Interviewer: A tryptophan sits between a glycine and a pair of prolines, in a loop beside a helix. That is our site on a DUF2528 family protein from Burkholderia.

The target sequence is: MKKIYELTYADGYRMKVEIDHSIMTDEQLHEINSFWGGAASRAARDGVLNAVLMMFCTTFMDACIEFMDPVAAFDKGDIEGWPPISGTHGIRVVDFEPFDFEPENVDVREVM

The starting nanobody, numbered sequentially along its chain, is: EVQLVESGGGLVQAGGSLRLSCVASGIDVKKARLAWYRQPPGNERDWVATIFLSFTSYADSVKGRFTVSRDNAKNTLYLQMNSLEPEDTATYYCWDERNRIWGQGTLVTVSS

What kind of evidence do we have?

Designer: Every structure and outcome comes from computer prediction, and none is measured. Each mutant is compared with the parent, the best design so far.

Interviewer: Take F52Y and F55H in the binder's CDR2, with R98K in CDR3.

Designer: The starting design has no reliable placement, so the old residues have no assignable contacts. The combination is predicted to be deleterious. The mutant's placement is also uncertain, leaving no structural explanation.

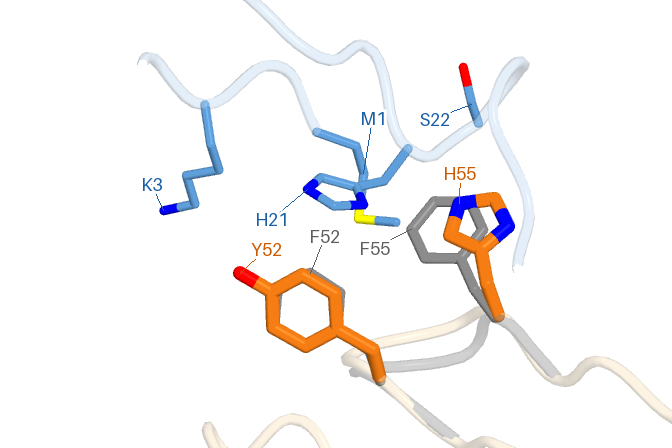
F52Y and F55H near target M1, K3, H21 and S22, with the old binder overlaid on the new pose, old side chains gray, new ones orange and target residues blue. Throughout, dashed lines are the polar contacts of just the one model drawn; the text follows the consensus of the predictions, so the two can differ.

Interviewer: What about T56P in CDR2?

Designer: T56 likewise has no known partner. This replacement is predicted to be beneficial, and the mutant becomes the parent. A credible pose appears, with the P56 backbone hydrogen-bonded to target H89. Proline restricts backbone rotation, so it may hold CDR2 in a shape that fits.

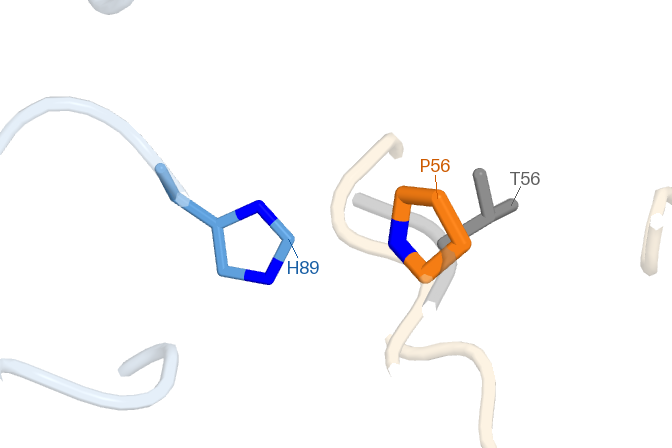
T56P with target H89.

Interviewer: And F55L, next door?

Designer: F55 nestles among target M24, Q28, I32, P83 and H89. Leucine is predicted to be strongly deleterious, and the pose becomes unreliable. Though hydrophobic, it probably cannot span this patch as a broad, flat ring does.

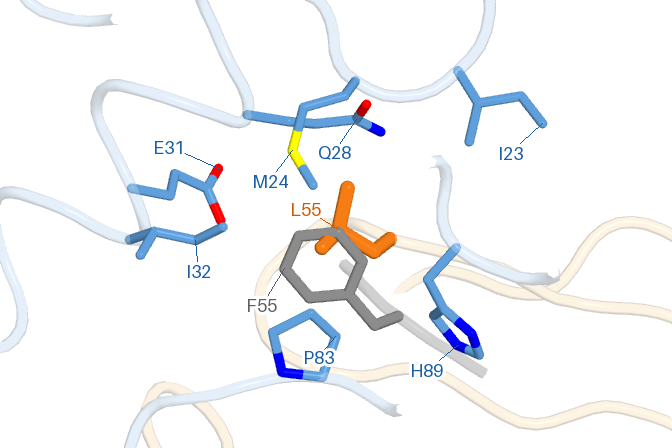
F55L amid target M24, Q28, I32, P83 and H89.

Interviewer: Suppose K31Y in CDR1 comes with S54R and F55V in CDR2.

Designer: K31 rests against target F35, S54 hydrogen-bonds to target Q28 and E31, and F55 covers its patch. Together they are predicted to be highly deleterious, with no dependable placement. Lost ring contacts or crowding by arginine could contribute, but the effects cannot be separated.

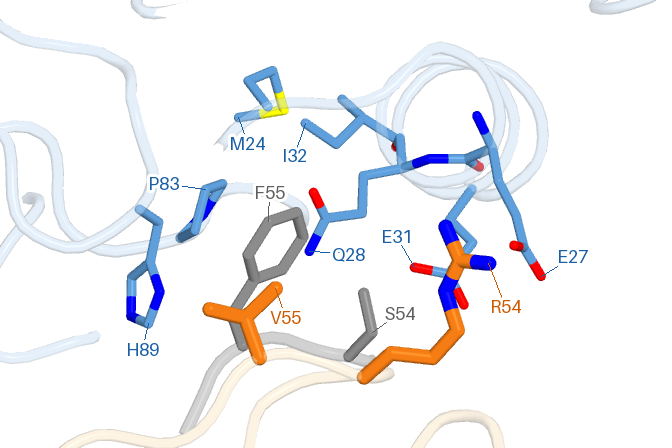
S54R and F55V overlaid on the parent's pose, near target M24, Q28, E31 and I32.

Interviewer: How does L53K fare?

Designer: This CDR2 leucine lies against target E31. Lysine is predicted to be severely deleterious, leaving the pose unresolved. Opposite charges might seem a natural match, but leucine's nonpolar bulk against the helix may matter more.

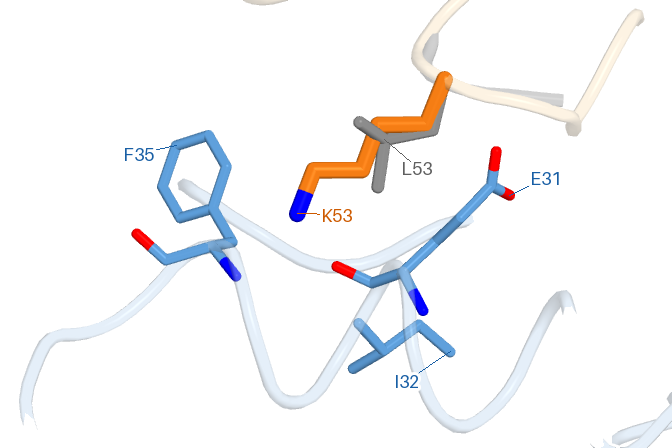
L53K overlaid on the parent's pose, beside target E31, I32 and F35.

Interviewer: What happens with F52I?

Designer: F52 touches target F35 in the helix and G81 and W82 in the loop. The change is predicted to be strongly deleterious, and no convincing complex forms. Branched isoleucine probably fits poorly where a flat ring meets aromatic neighbors.

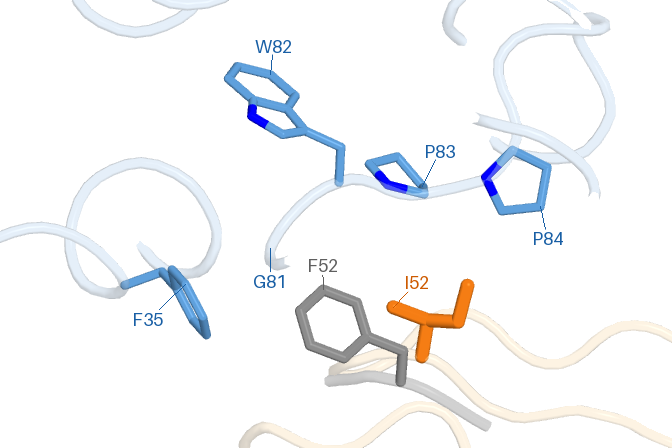
F52I with target F35, G81, W82, P83 and P84.

Interviewer: And F52L?

Designer: It replaces the same ring against F35, G81 and W82, and is also predicted to be strongly deleterious. Placement is again uncertain. Moving the branch point does not help, suggesting that hydrophobicity alone is insufficient.

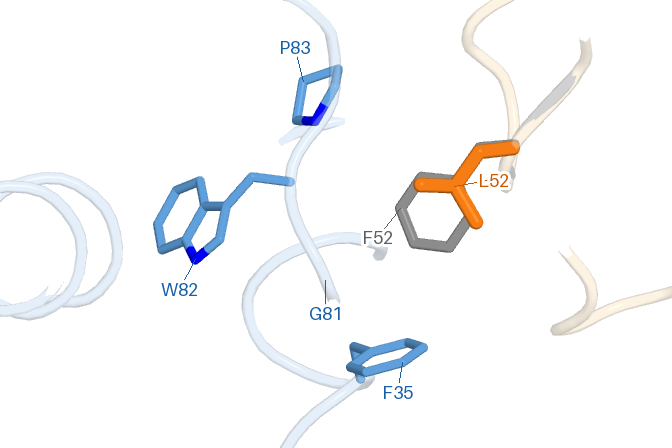
F52L overlaid on the parent's pose, near target F35, G81, W82 and P83.

Interviewer: What does S54T do?

Designer: The serine hydrogen-bonds to target Q28 and E31. Threonine is predicted to be deleterious by a wide margin, with no trustworthy pose. It retains a hydroxyl, so its extra methyl may crowd the helix or disturb the CDR2 turn.

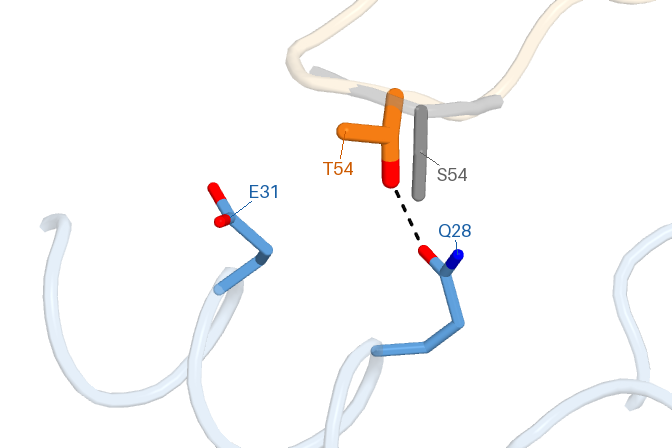
S54T with target Q28 and E31.

Interviewer: How about F52W?

Designer: Again the phenylalanine contacting target F35, G81 and W82 is exchanged. Tryptophan is predicted to be highly deleterious, and the docking becomes doubtful. Its double ring may be too large, so the site seems to select shape as well as aromatic character.

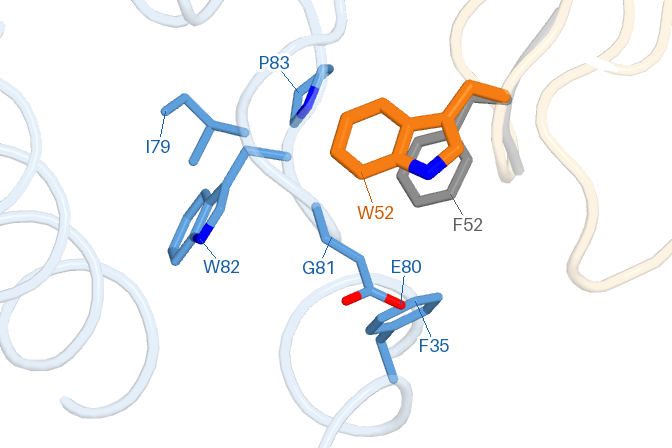
F52W overlaid on the parent's pose, near target F35, E80, G81 and W82.

Interviewer: Consider K31N and F55A, plus E97Y in CDR3.

Designer: K31 touches target F35, F55 fills the patch around I32 and P83, and E97 sits near the similarly charged target D78. The set is predicted to be strongly deleterious and yields no reliable pose. Removing the ring is a plausible cause, given F55L, though this mutant cannot prove it.

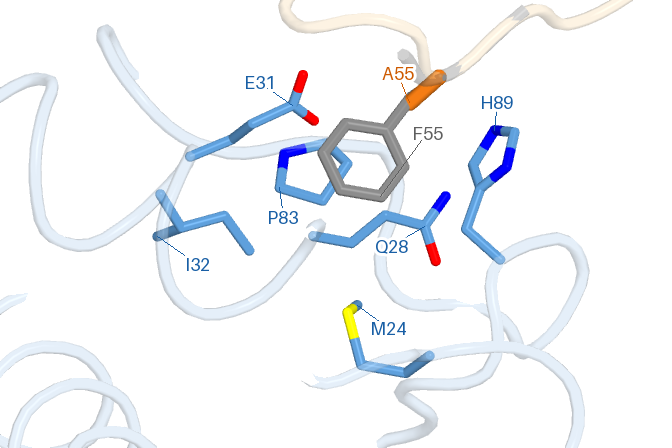
F55A overlaid on the parent's pose, amid target M24, Q28, I32, P83 and H89.

Interviewer: What of S54M, P56Y and R98N together?

Designer: S54 bonds to target Q28 and E31, the P56 backbone to H89, and R98 forms a salt bridge with E80. This mutant is predicted to be severely deleterious, with its position unsettled. It gives up a hydroxyl, a rigid backbone and a positive charge, any of which might matter.

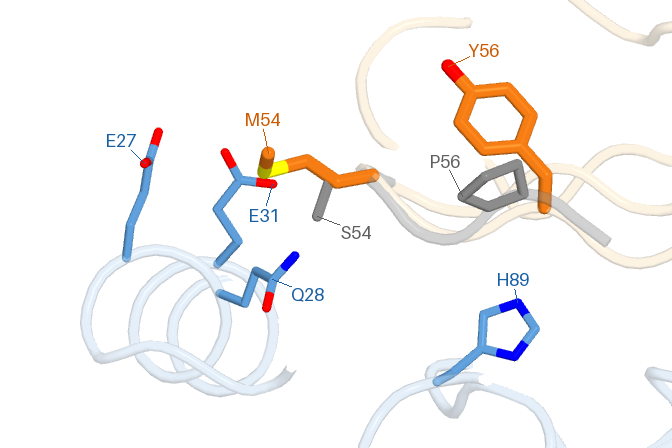
S54M and P56Y with target E27, Q28, E31 and H89.

Interviewer: And K31L with F52V and F55I?

Designer: K31 and F52 share target F35, F52 also meets G81 and W82, and F55 covers the patch around I32. The trio is predicted to be strongly deleterious, without a credible pose. Losing both rings probably leaves gaps, although individual contributions are unknown.

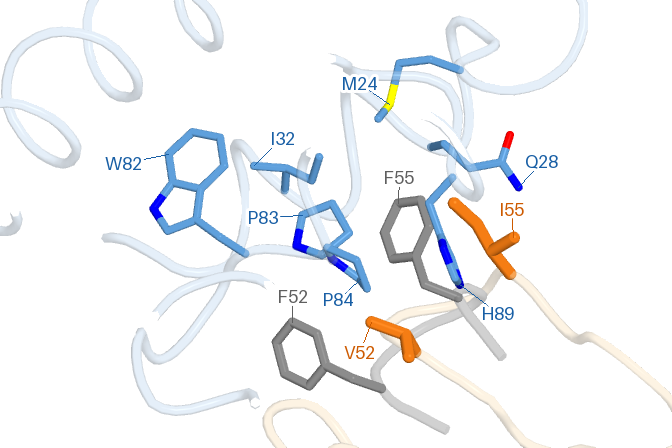
F52V and F55I near target M24, I32, W82, P83 and H89.

Interviewer: Where does S54Q lead?

Designer: It replaces the hydroxyl linking target Q28 and E31. Glutamine is predicted to be highly deleterious, and the complex is no longer well defined. It can hydrogen-bond but, like threonine, is larger than serine, suggesting there is little room.

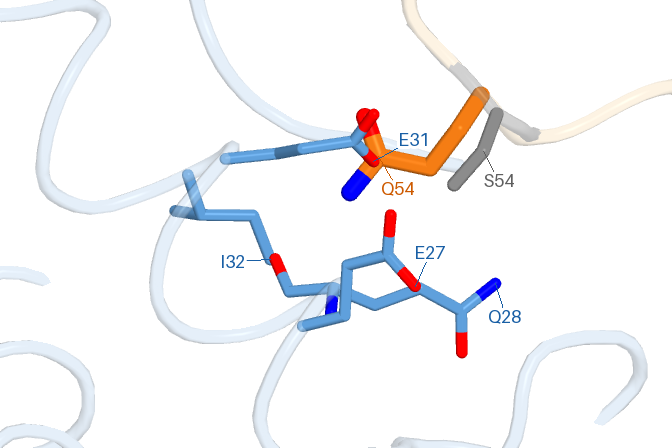
S54Q overlaid on the parent's pose, beside target E27, Q28, E31 and I32.

Interviewer: What about E97K?

Designer: E97 is close to target D78, negative beside negative. Reversing the charge is predicted to be deleterious. K97 does contact D78 and form a salt bridge, while binder R33 gains contact with target E80, and binder W47 with D75 and K76. However, R33 loses target G77 and its hydrogen bond to the W82 backbone, and S54 loses its bond to Q28. The binder appears to shift, probably sacrificing more than it gains.

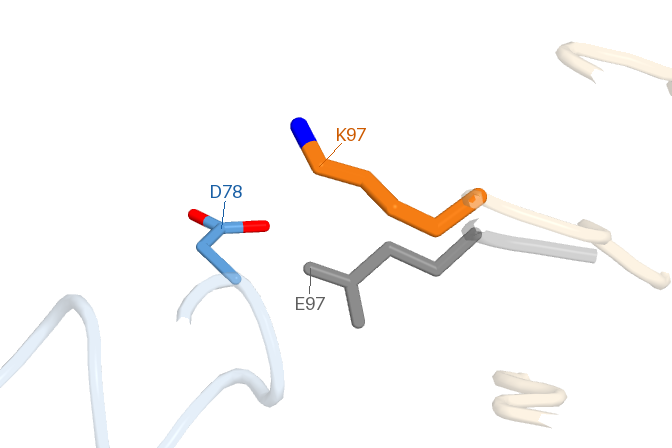
E97K with target D78, the old binder overlaid on the new pose.

Interviewer: And F52G?

Designer: This removes the side chain lying against target F35, G81 and W82. It is predicted to be strongly deleterious, with no secure placement. Glycine presumably leaves that space empty and loosens the loop.

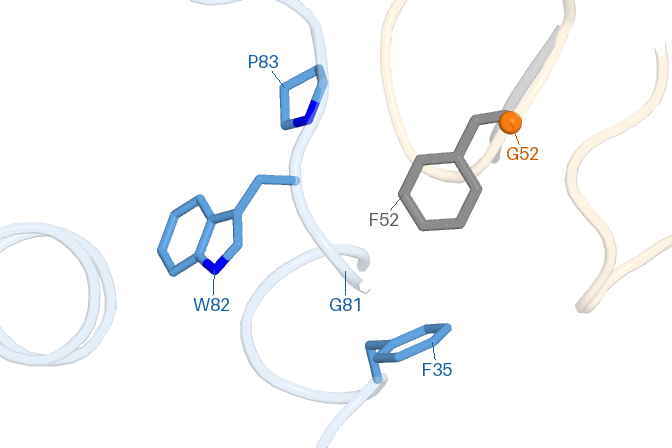
F52G overlaid on the parent's pose, near target F35, G81, W82 and P83.

Interviewer: How does S57D in CDR2 turn out?

Designer: S57 only grazes target P84 and H89. Aspartate is predicted to be strongly beneficial, so this mutant becomes the parent. D57 presses against both and hydrogen-bonds to H89. Its carboxylate reaches farther than a hydroxyl and suits a histidine partner, probably securing this edge of the interface.

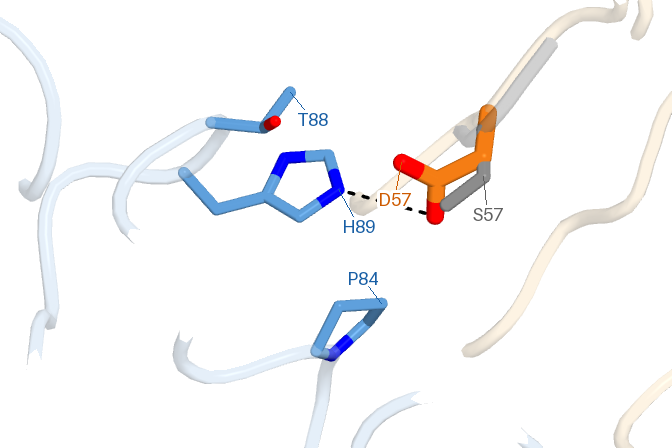
S57D with target P84, T88 and H89.

Interviewer: What does L53S do to this parent?

Designer: L53 leans on target E31. Serine is predicted to be severely deleterious, and confidence in the pose disappears. As with lysine, losing leucine's nonpolar shape is a likely reason.

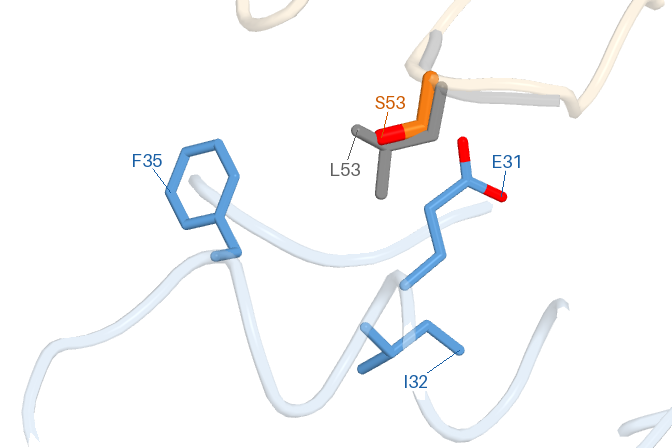
L53S overlaid on the parent's pose, beside target E31, I32 and F35.

Interviewer: Take K31Q and E97Y, with R100K in CDR3.

Designer: In this parent, K31 touches target F35 and hydrogen-bonds to its backbone, E97 remains near D78, and R100 has no lasting target contact. The combination is predicted to be beneficial and is carried forward. Q31 keeps the F35 contact without the hydrogen bond, Y97 settles against target G77, and K100 still has no steady partner. Tyrosine may relieve repulsion without the shift seen with lysine, but no replacement here is isolated for credit.

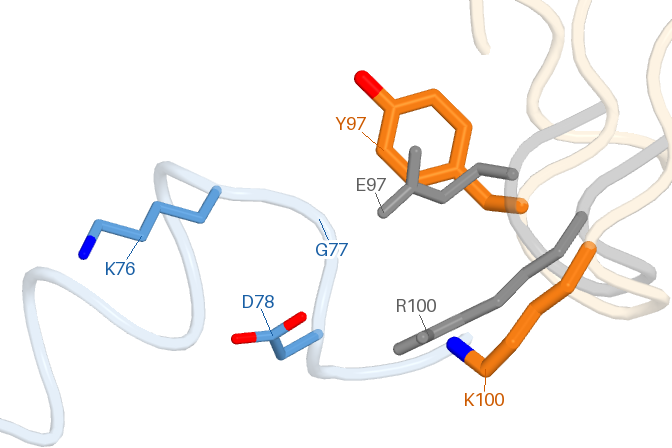
E97Y and R100K with target K76, G77 and D78.

Interviewer: Which design is best overall?

Designer: That last mutant, carrying K31Q, T56P, S57D, E97Y and R100K. It has a confidently modelled interface and is predicted to be a large improvement over the start.

Its sequence is: EVQLVESGGGLVQAGGSLRLSCVASGIDVKQARLAWYRQPPGNERDWVATIFLSFPDYADSVKGRFTVSRDNAKNTLYLQMNSLEPEDTATYYCWDYRNKIWGQGTLVTVSS

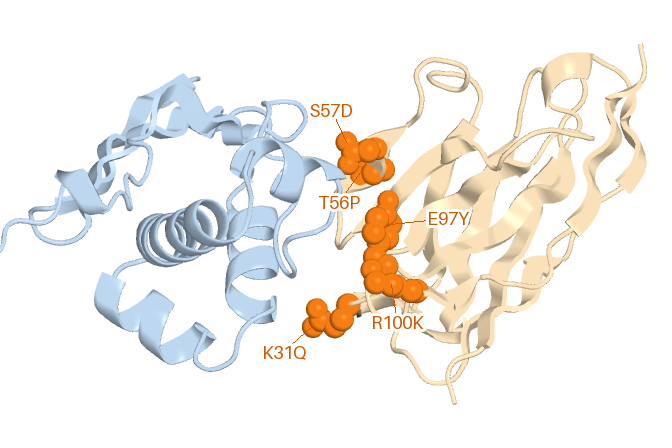
The final complex, target pale blue and binder pale orange, with side chains that differ from the start as orange spheres.

Interviewer: So what does this target want from a binder?

Designer: The predictions favor a closely fitted CDR2: phenylalanine at 52 against target F35, G81 and W82, and another at 55 on the patch around I32 and P83. Between them, they favor leucine at 53 and a small serine at 54 bonding to Q28 and E31. Proline at 56 and aspartate at 57 engage target H89.

Around that core, binder R33 hydrogen-bonds to the target's I79 and W82 backbone, R98 pairs with E80, Q31 touches F35 and neutral Y97 covers G77, though their individual importance is less certain. The predictions argue against aliphatic substitutes for either phenylalanine, a larger or missing side chain at 52, polar residues at 53, extra bulk at 54, and a salt bridge at 97 gained at the expense of existing hydrogen bonds.